The starting design is an antibody Fv that sits against a RES family NAD+ phosphorylase from Spirosomataceae, holding it mainly through CDR-H2 and CDR-L3. All structures and binding changes here are computed predictions, not laboratory measurements.

Target sequence: MLLYRIADNRFAGDLSGTGGLFVSGRWHRQGTRIVYLASSVPLAMLEVLVHTPRRPEGRSLVTVELPDSASVLTVNPDALPKNWRSFPYIDELADMTEQWIAEGKTWLFKIPSAPCPTEFNYLLNPLHQEHSTLRIVSIDPYSFDERLK

Starting design: VH: DVQLQESGPSLVKPSQTLSLTCSVTGDSIKKGSWSWIRKFPGNRLEYMGYVAKFGLFNYNPSLKSRISITRDTSKNQYYLDLNSVTTEDTATYYCANTNDAYWGQGTLVTVSA VL: DIVLTQSPATLSVTPGNSVSLSCRASQSVLKSLHWYQQKSHESPRLLIKYTDELVSGIPSRFSGSGSGTDFTLSINSVETEDFGMYFCQQDNSSAETFGGGTKLEIK

Backbone model:
Amino acid sequence: MLLYRIADNRFAGDLSGTGGLFVSGRWHRQGTRIVYLASSVPLAMLEVLVHTPRRPEGRSLVTVELPDSASVLTVNPDALPKNWRSFPYIDELADMTEQWIAEGKTWLFKIPSAPCPTEFNYLLNPLHQEHSTLRIVSIDPYSFDERLK
Amino acid sequence: DVQLQESGPSLVKPSQTLSLTCSVTGDSIKKGSWSWIRKFPGNRLEYMGYVAKFGLFNYNPSLKSRISITRDTSKNQYYLDLNSVTTEDTATYYCANTNDAYWGQGTLVTVSA
Amino acid sequence: DIVLTQSPATLSVTPGNSVSLSCRASQSVLKSLHWYQQKSHESPRLLIKYTDELVSGIPSRFSGSGSGTDFTLSINSVETEDFGMYFCQQDNSSAETFGGGTKLEIK
């Protein structure tokens, strides 16, 4: 299956999850090696746009391929707290992610998108043995349509 | 003592949905991982999937479009739904917690016209 | 998926003799390989977890060894109650898989 990320040109090829060591996100605490990928290019665009005050520049579209047999633990959106999409982020989401990492049984953690909750993003555990099966298909310069910001 | 007990129909027609219930006593399903596993004629075992803490779930990729595993923590029960069954889905179905080595007795489900 | 290949398919043994059952994985499962016994009309019974950890209540004549891709279940001095099916199972990946089984029968 194909997954996508729009990332800063300087880090586009880095799928080690090193960024999670230095910053937190909705689903992880600072100090967590983790990779976020979107299920589609439009979803990857939306995830960048909601976190930037101006039209993003200096970005690359990273397309990766995973085996169809990739191991996945899935969040049921109906089981989430009603405020899971809020800012500041609620601790329970990071707790779920830490439980997933501590068990270490799946490579992927399939989570709903906060800006588009009927769509899914994937967290990858770069320390899982299956991570070696990840293949970068392409890294292409990416620019946003001027009407988006 | 922890006990798991499967319940549901023993006969299902092709193209219908197979629905089973696992009732758990002696432990809470709020924690841990609670699985469905089936044994085909000829003694082949197949992991189907599990439901876990926070309602997290994992499905065998070979079943991913047909399977649903859910839970009701107020009843201490978890469920299997397998859609669009064929005669190849005839098997003995077990509910299990494989981490703590608890298994139900199994229930034979036959898929036949 | 990780394929587990058990050999032999059937093993005939006289009670009192020792046997070894083989399980080979198509890729490494580290130590996340477990052994079950299943007798006719019974649920599987866990014998060995994580390659070599004997489960409480299982006789000490059972032992496990191996790592990575090659694993062995050993039964020292087989007793008549030991006859039945033996399965290996891996859960290193969430797509848990089982071996095809070895039937241990009286010679």
């Amino acid at each position: 299956m194909l997954l996508y990320r729009i990332a800063d040109n300087r880090f586009a090829g880095d799928l080690s999850g090193t960024g999670g060591l230095f910053v937190s996100g909705r689903w992880h605490r600072q100090g967590t090696r983790i990779v976020y990928l979107a299920s589609s290019v439009p979803l990857a665009m939306l995830e960048v746009l909601v976190h930037t005050p101006r039209r993003p520049e200096g970005r690359s579209l990273v397309t990766v391929e995973l085996p169809d047999s990739a191991s996945v633990l899935t969040v049921n959106p109906d089981a989430l707290p009603k405020n899971w999409r809020s800012f500041p982020y609620i601790d329970e989401l990071a707790d779920m992610t830490e439980q997933w990492i501590a068990e270490g049984k799946t490579w992927l953690f399939k989570i709903p998108s906060a800006p588009c909750p009927t769509e899914f993003n994937y967290l990858l555990n770069p320390l899982h043995q299956e991570h070696s099966t990840l293949r970068i298909v392409s890294i292409d310069p990416y620019s946003f349509d001027e009407r988006l910001k | 003592d922890v006990q798991l007990q499967e319940s549901g129909p023993s006969l299902v027609k092709p193209s219908q949905t197979l629905s089973l219930t696992c009732s758990v006593t002696g432990d809470s399903i709020k924690k841990g991982s609670w699985s469905w596993i089936r044994k085909f004629p000829g003694n082949r075992l197949e992991y189907m999937g599990y439901v876990a803490k926070f309602g997290l779930f994992n499905y065998n990729p070979s079943l991913k479009s047909r399977i649903s595993i859910t839970r009701d923590t107020s009843k201490n029960q978890y469920y299997l739904d397998l859609n669009s069954v064929t005669t190849e889905d005839t098997a003995t179905y077990y509910c299990a917690n494989t981490n703590d080595a608890y298994w139900g007795q199994g229930t034979l489900v036959t898929v036949s016209a | 998926d990780i394929v587990l290949t058990q050999s032999p398919a059937t093993l005939s043994v006289t009670p009192g003799n020792s046997v070894s059952l083989s399980c080979r994985a198509s890729q490494s499962v580290l130590k996340s390989l477990h052994w079950y016994q299943q007798k006719s009309h019974e649920s599987p019974r866990l014998l060995i977890k994580y390659t070599d950890e004997l489960v409480s209540g299982i006789p000490s004549r059972f032992s496990g060894s191996g790592s990575g891709t090659d694993f062995t279940l050993s039964i020292n001095s087989v007793e008549t109650e030991d006859f039945g099916m033996y399965f290996c199972q891996q859960d290193n990946s969430s797509a848990e898989t089982f071996g095809g089984g070895t039937k241990l029968e009286i010679k």

Binder residues carry H: for the heavy chain or L: for the light chain, and target residues have no prefix. Numbering is sequential along each chain, not by an antibody scheme.

In CDR-H2, H:Tyr50 rests on Leu73, H:Phe54 on Met96, and H:Leu56 on Leu73, Val75 and Phe109. H:Phe57 pairs backbone to backbone with Thr74, and H:Asn58 hydrogen-bonds to the backbone of Val72. A more polar region centres on Lys105, which makes a salt bridge with L:Asp91 and hydrogen bonds with H:Asn99 and the L:Ser94 backbone. Gln129 bonds to L:Asn92 and the L:Ser28 backbone. Each round mutates the best design so far, called the reference.

Round 1 puts alanine in place of H:Phe57, asparagine in place of L:Ser28 and glycine in place of L:Ser94. On a quick computational pass, this seems to hurt binding badly. The variant cannot be placed reliably on the target. Alanine lacks the ring that covers Thr74 and Asn76, and glycine may loosen the backbone that bonds to Lys105, but no mutation can be blamed individually.

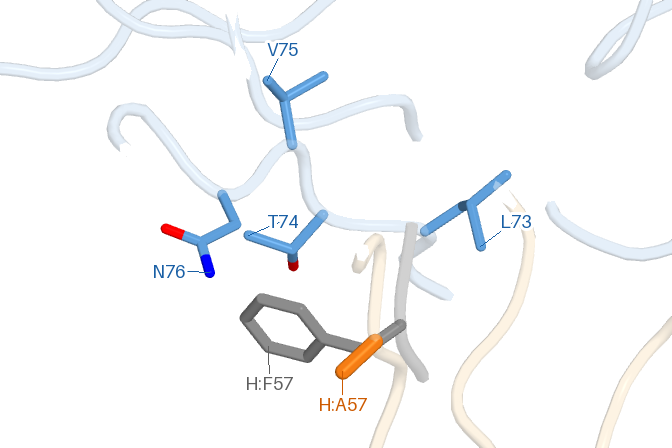
Alanine in place of H:Phe57, overlaid on the earlier pose near Thr74 and Asn76, with the old side chain gray, the new one orange and target residues blue. Dashes in these pictures mark polar contacts in a single prediction; only those that persist from model to model count as bonds in the text.

Round 2 puts tryptophan in place of H:Phe54. According to the structural model, this increases binding, and the variant becomes the reference. Phenylalanine touches only Met96, whereas tryptophan spreads across the helical residues Glu92, Asp95, Met96 and Gln99 and hydrogen-bonds to Glu92. The gain plausibly comes from a broader ring with an NH donor, which phenylalanine lacks.

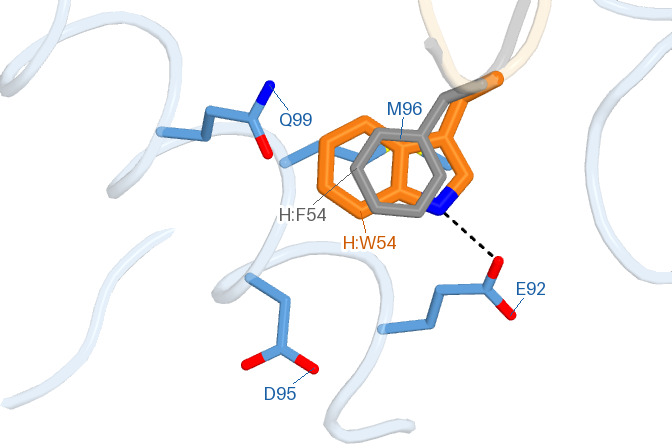
Tryptophan in place of H:Phe54, with Glu92, Asp95, Met96 and Gln99.

Round 3 tries isoleucine in place of L:Ser94. Predicted affinity stands far below that of the reference. There the serine lies against Ser71, but the variant finds no dependable binding position. A bulky, β-branched side chain may be too much for this spot in CDR-L3.

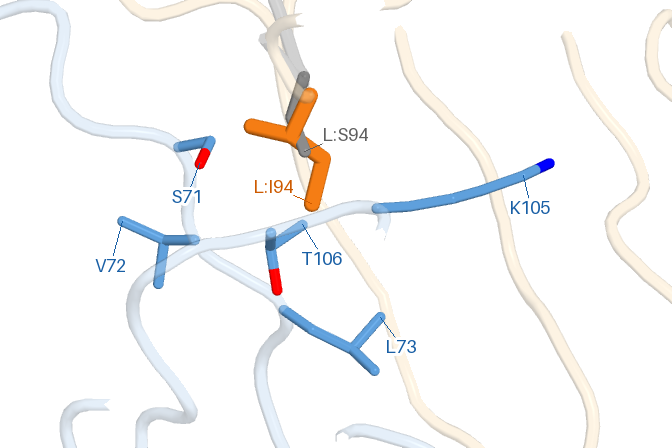
Isoleucine in place of L:Ser94, overlaid on the earlier pose near Ser71, Lys105 and Thr106.

Round 4 combines methionine in place of H:Ser33 with tyrosine in place of H:Asn58. Computed against the reference, the outcome is positive for binding, and both mutations are kept. Tyrosine trades the hydrogen bond to Val72 for packing against Ser71, while position H:33 in CDR-H1 has no consistent contact before or after. The added aromatic surface is the visible change, though the two contributions cannot be separated.

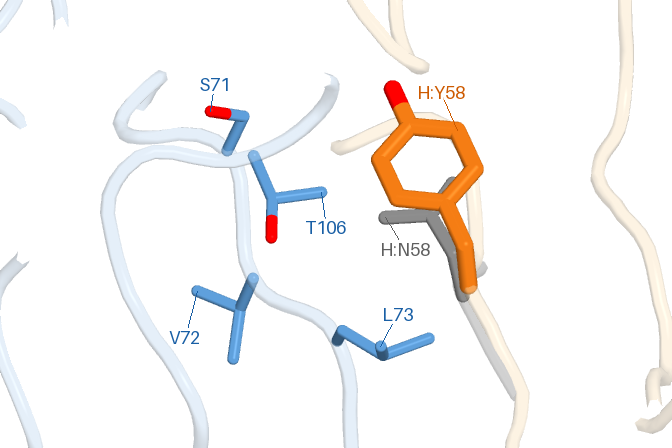
Tyrosine in place of H:Asn58, with Ser71, Val72, Leu73 and Thr106.

Round 5 puts threonine in place of H:Leu56. The variant's modelled engagement with the target likely fades sharply. Threonine still touches Leu73 and Val75 but no longer reaches Phe109. These strand residues form a hydrophobic patch, which a shorter, partly polar side chain probably covers poorly.

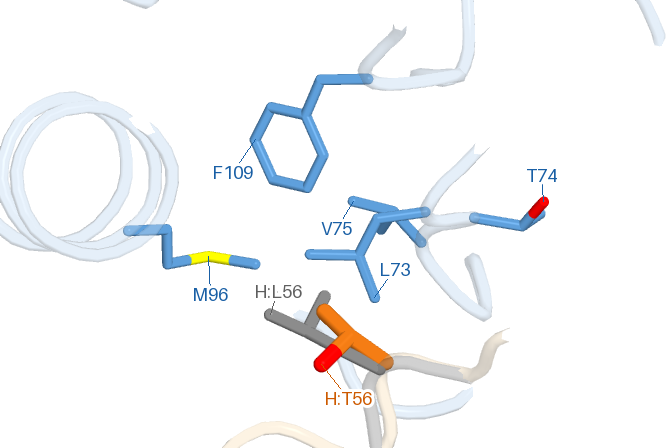
Threonine in place of H:Leu56, with Leu73, Val75 and Phe109.

Round 6 brings phenylalanine in place of H:Trp54, leucine in place of H:Tyr58 and tyrosine in place of L:Asn92. Against the target, this variant is predicted to perform far worse than the reference. No trustworthy complex emerges. It gives up the donor to Glu92 and the ring on Ser71, and adds bulk where asparagine only grazes Gly104, Lys105 and Gln129. Any of these could contribute.

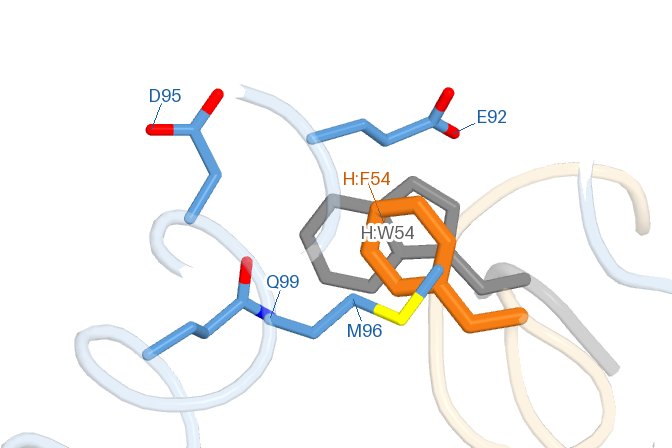
Phenylalanine in place of H:Trp54, overlaid on the earlier pose near Glu92 and Met96.

Round 7 puts glycine in place of both H:Tyr58 and L:Asp91, and aspartate in place of L:Asn92. The calculation suggests this hurts binding severely, leaving the binding position uncertain. The side chains that meet Ser71 and pair with Lys105 are gone, and two glycines may make the loops more flexible. A negative charge one position along apparently cannot compensate.

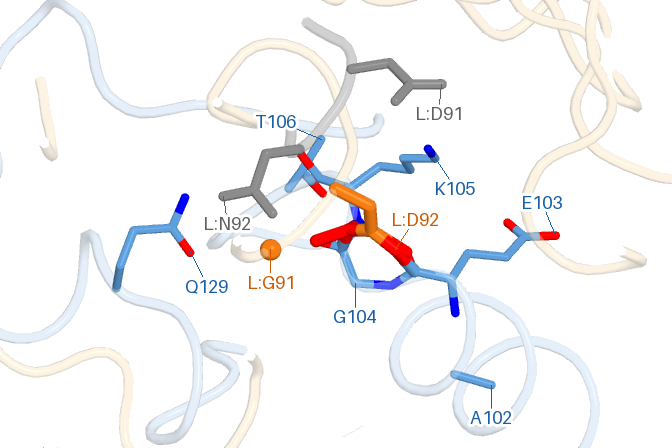
Aspartate in place of L:Asn92 and glycine in place of L:Asp91, with Gly104, Lys105 and Gln129.

Round 8 introduces tyrosine in place of H:Phe57, serine in place of L:Asp52 and lysine in place of L:Asn92. In the structural model, binding increases, and all three are carried forward. Tyrosine preserves the backbone bond to Thr74 and the packing against Thr74 and Asn76. Position L:52 in CDR-L2 has no lasting contact either way. Lysine turns a glancing approach into a hydrogen bond with Gln129, a possible source of the gain that is not tested alone.

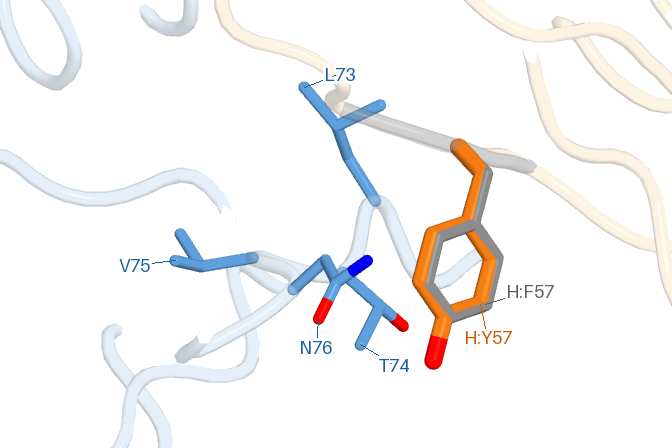
Tyrosine in place of H:Phe57, with Thr74 and Asn76.

Round 9 tests serine in place of L:Asp91. Expected affinity falls far below that of the reference. Aspartate holds Lys105 through a salt bridge and a backbone hydrogen bond, while neutral serine hardly reaches it. The bond from L:Lys92 to Gln129 also disappears, and a new one from H:Lys64 to the Asp68 backbone does not make up the loss. Charge pairing appears important in this version of the loop.

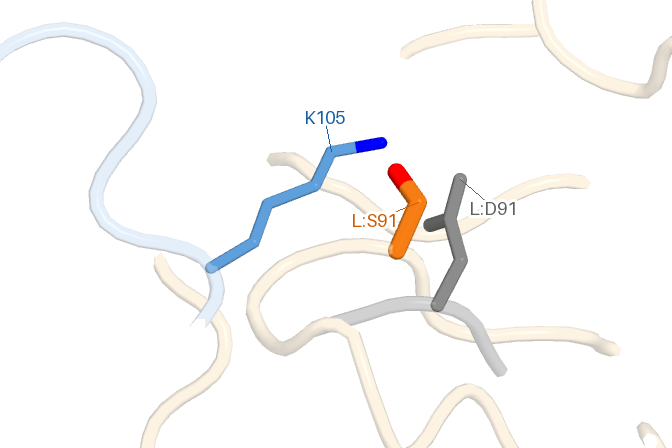
Serine in place of L:Asp91, with Lys105.

Round 10 pairs glutamine in place of H:Leu56 with threonine in place of L:Asp91. The computed outcome is strongly negative for binding, with no reliable arrangement to inspect. Glutamine brings a polar amide to the hydrophobic patch, and threonine offers Lys105 no charge. Both readings agree with the earlier single mutations at these positions.

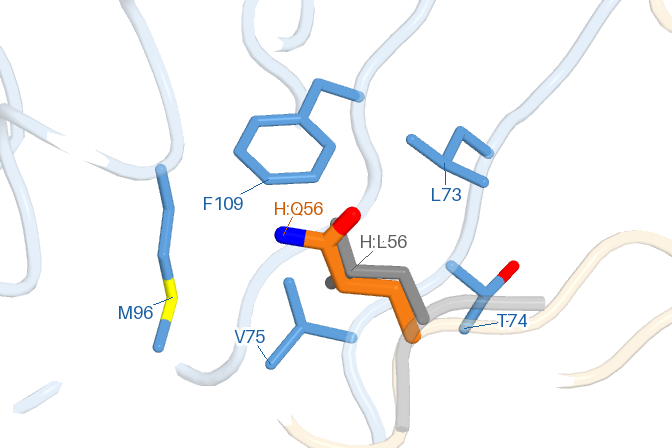
Glutamine in place of H:Leu56, overlaid on the earlier pose near Leu73, Val75 and Phe109.

Round 11 puts tyrosine in place of H:Gly55 and threonine in place of L:Gln27. Predicted engagement likely weakens a great deal, and the variant has no well-defined placement. In the reference, the glycine only brushes Thr74 and Asn76, and the glutamine Gln129, so lost contacts explain little. CDR-H2 may need glycine's small size or backbone freedom, but that remains conjecture.

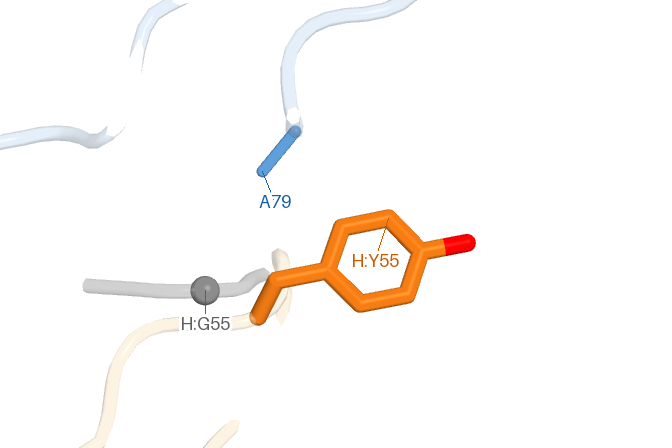
Tyrosine in place of H:Gly55, overlaid on the earlier pose near Ala79.

Round 12 brings serine in place of L:Leu54, leucine in place of L:Ser93 and alanine in place of L:Ser94. The variant is predicted to perform better than the reference and replaces it. Where L:Ser93 only skims Lys105, leucine lies against His128 and Gln129. Alanine retains serine's backbone bond and packing with Lys105, and position L:54 makes no stable contact before or after. Elsewhere, L:Gln27 gains a hydrogen bond to Gln129 as L:Lys92 loses its own, and L:Asp91 loses its salt bridge and backbone bond to Lys105. The new packing may offset these losses, but the gain belongs to the set.

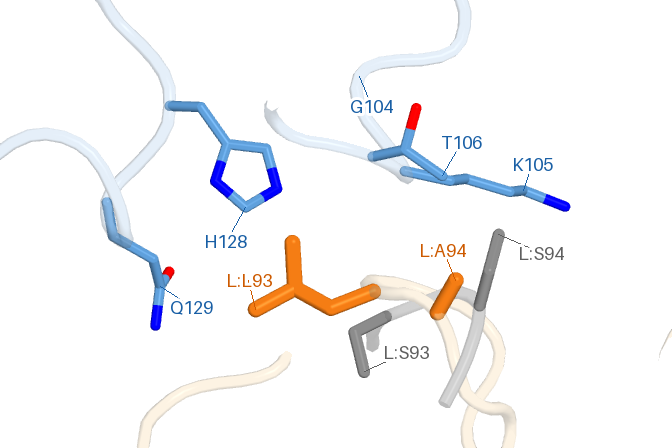
Leucine in place of L:Ser93 and alanine in place of L:Ser94, with Lys105, His128 and Gln129.

Round 13 tries threonine in place of H:Lys30 and asparagine in place of L:Ser32. In the prediction, the pair seems binding-neutral, so the reference stays. Neither position, in CDR-H1 and CDR-L1 respectively, touches the target consistently with either side chain.

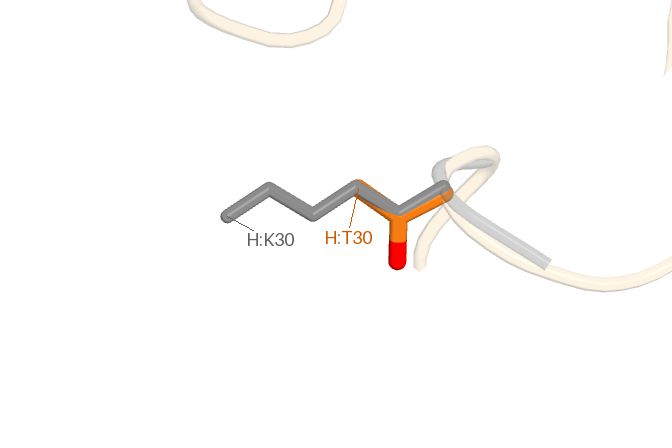
Threonine in place of H:Lys30, with no target residue close enough to draw.

Round 14 puts valine in place of H:Tyr50 and serine in place of H:Tyr57. According to the model, this greatly decreases binding, and no convincing complex forms. The two rings cover Leu73, Thr74 and Asn76 in the reference. Smaller side chains probably leave this stretch poorly covered, even though serine could in principle keep the backbone bond.

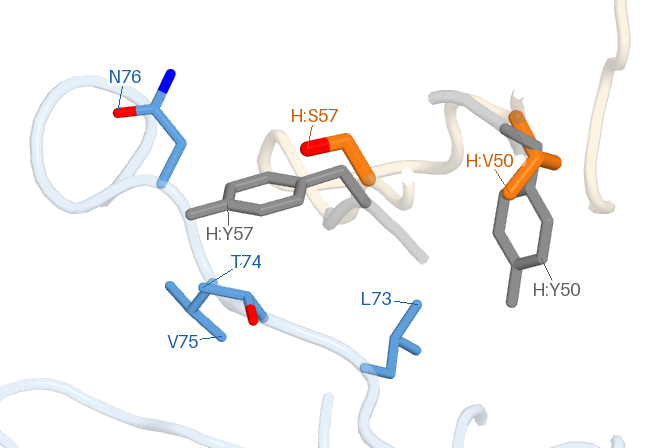
Valine in place of H:Tyr50 and serine in place of H:Tyr57, with Leu73, Thr74 and Asn76.

Round 15 tests tryptophan in place of H:Tyr57. Modelled affinity stands below that of the reference. Tryptophan keeps the backbone bond and packing with Thr74 but loses Asn76. Since phenylalanine and tyrosine reach both residues, ring shape seems to matter more here than extra size.

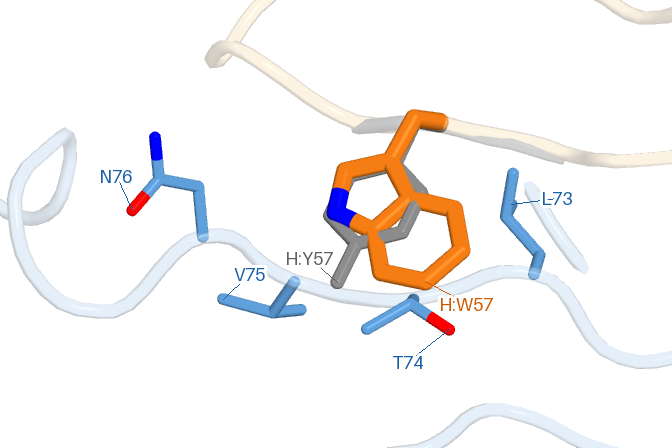
Tryptophan in place of H:Tyr57, with Thr74 and Asn76.

Round 16 combines leucine in place of H:Met33 with histidine in place of H:Tyr59. Computed against the reference, the outcome is flat for binding, and neither is kept. Leucine settles against Lys105, which methionine only grazes, and L:Asp91 regains its backbone bond there. Histidine loses tyrosine's faint contact with Val72. These shifts may be minor or may cancel.

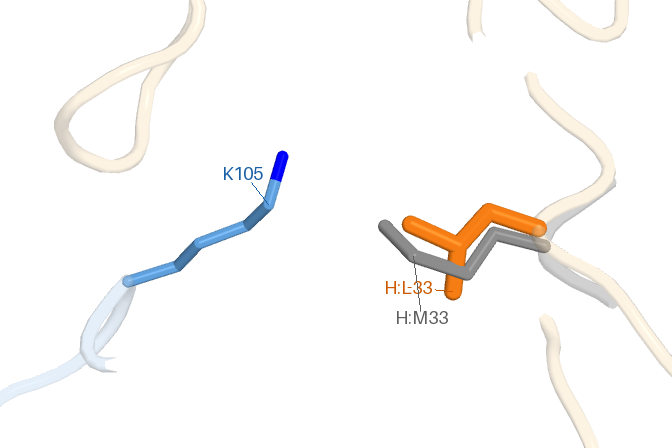
Leucine in place of H:Met33, with Lys105.

Round 17 takes threonine in place of H:Lys30 alone. Predicted engagement likely remains steady, and the reference is unchanged. Neither side chain has a lasting contact with the target, consistent with round 13.

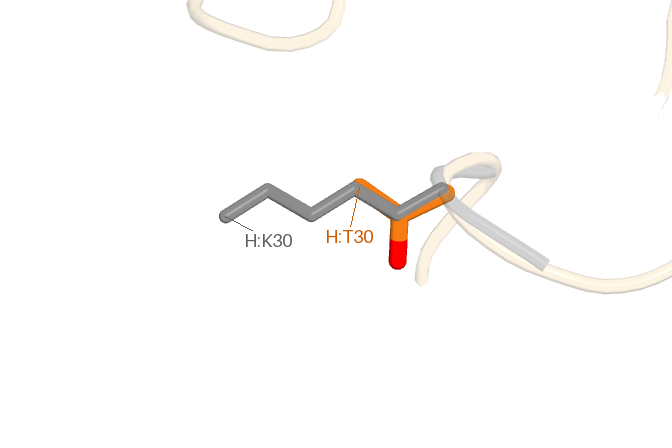
Threonine in place of H:Lys30, with no target residue within drawing distance.

The best design overall is the one from round 12, which also carries the mutations of rounds 2, 4 and 8. It is predicted to bind far better than the start, with a confidently modelled interface. In it, H:Tyr58 rests against Thr106, and the framework residue H:Pro61 against Ser69.

Final design: VH: DVQLQESGPSLVKPSQTLSLTCSVTGDSIKKGMWSWIRKFPGNRLEYMGYVAKWGLYYYNPSLKSRISITRDTSKNQYYLDLNSVTTEDTATYYCANTNDAYWGQGTLVTVSA VL: DIVLTQSPATLSVTPGNSVSLSCRASQSVLKSLHWYQQKSHESPRLLIKYTSESVSGIPSRFSGSGSGTDFTLSINSVETEDFGMYFCQQDKLAAETFGGGTKLEIK

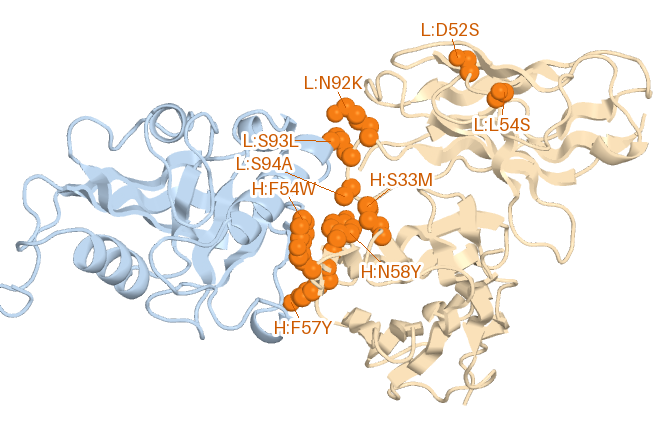
The whole final complex, with the target pale blue, the binder pale orange and side chains that differ from the start as orange spheres.

For this target, the predictions favor an aromatic, hydrophobic CDR-H2. That means tryptophan at H:54 for the helix around Glu92 and Met96, leucine at H:56 for Leu73, Val75 and Phe109, and tyrosine or phenylalanine at H:57, with its backbone paired to Thr74. Tyrosines at H:50 and H:58 and glycine at H:55 are worth keeping, though their evidence comes from combined mutations.

On the light chain, the favored arrangement has a small residue, alanine or serine, at L:94 against Lys105, with leucine at L:93 covering His128 and Gln129 and glutamine at L:27 bonding to Gln129. Aspartate remains the best-supported choice at L:91, even though its salt bridge is absent from the final model. The predictions argue against polar residues at H:56, small side chains or tryptophan at H:57, branched bulk at L:94 and removing the charge at L:91.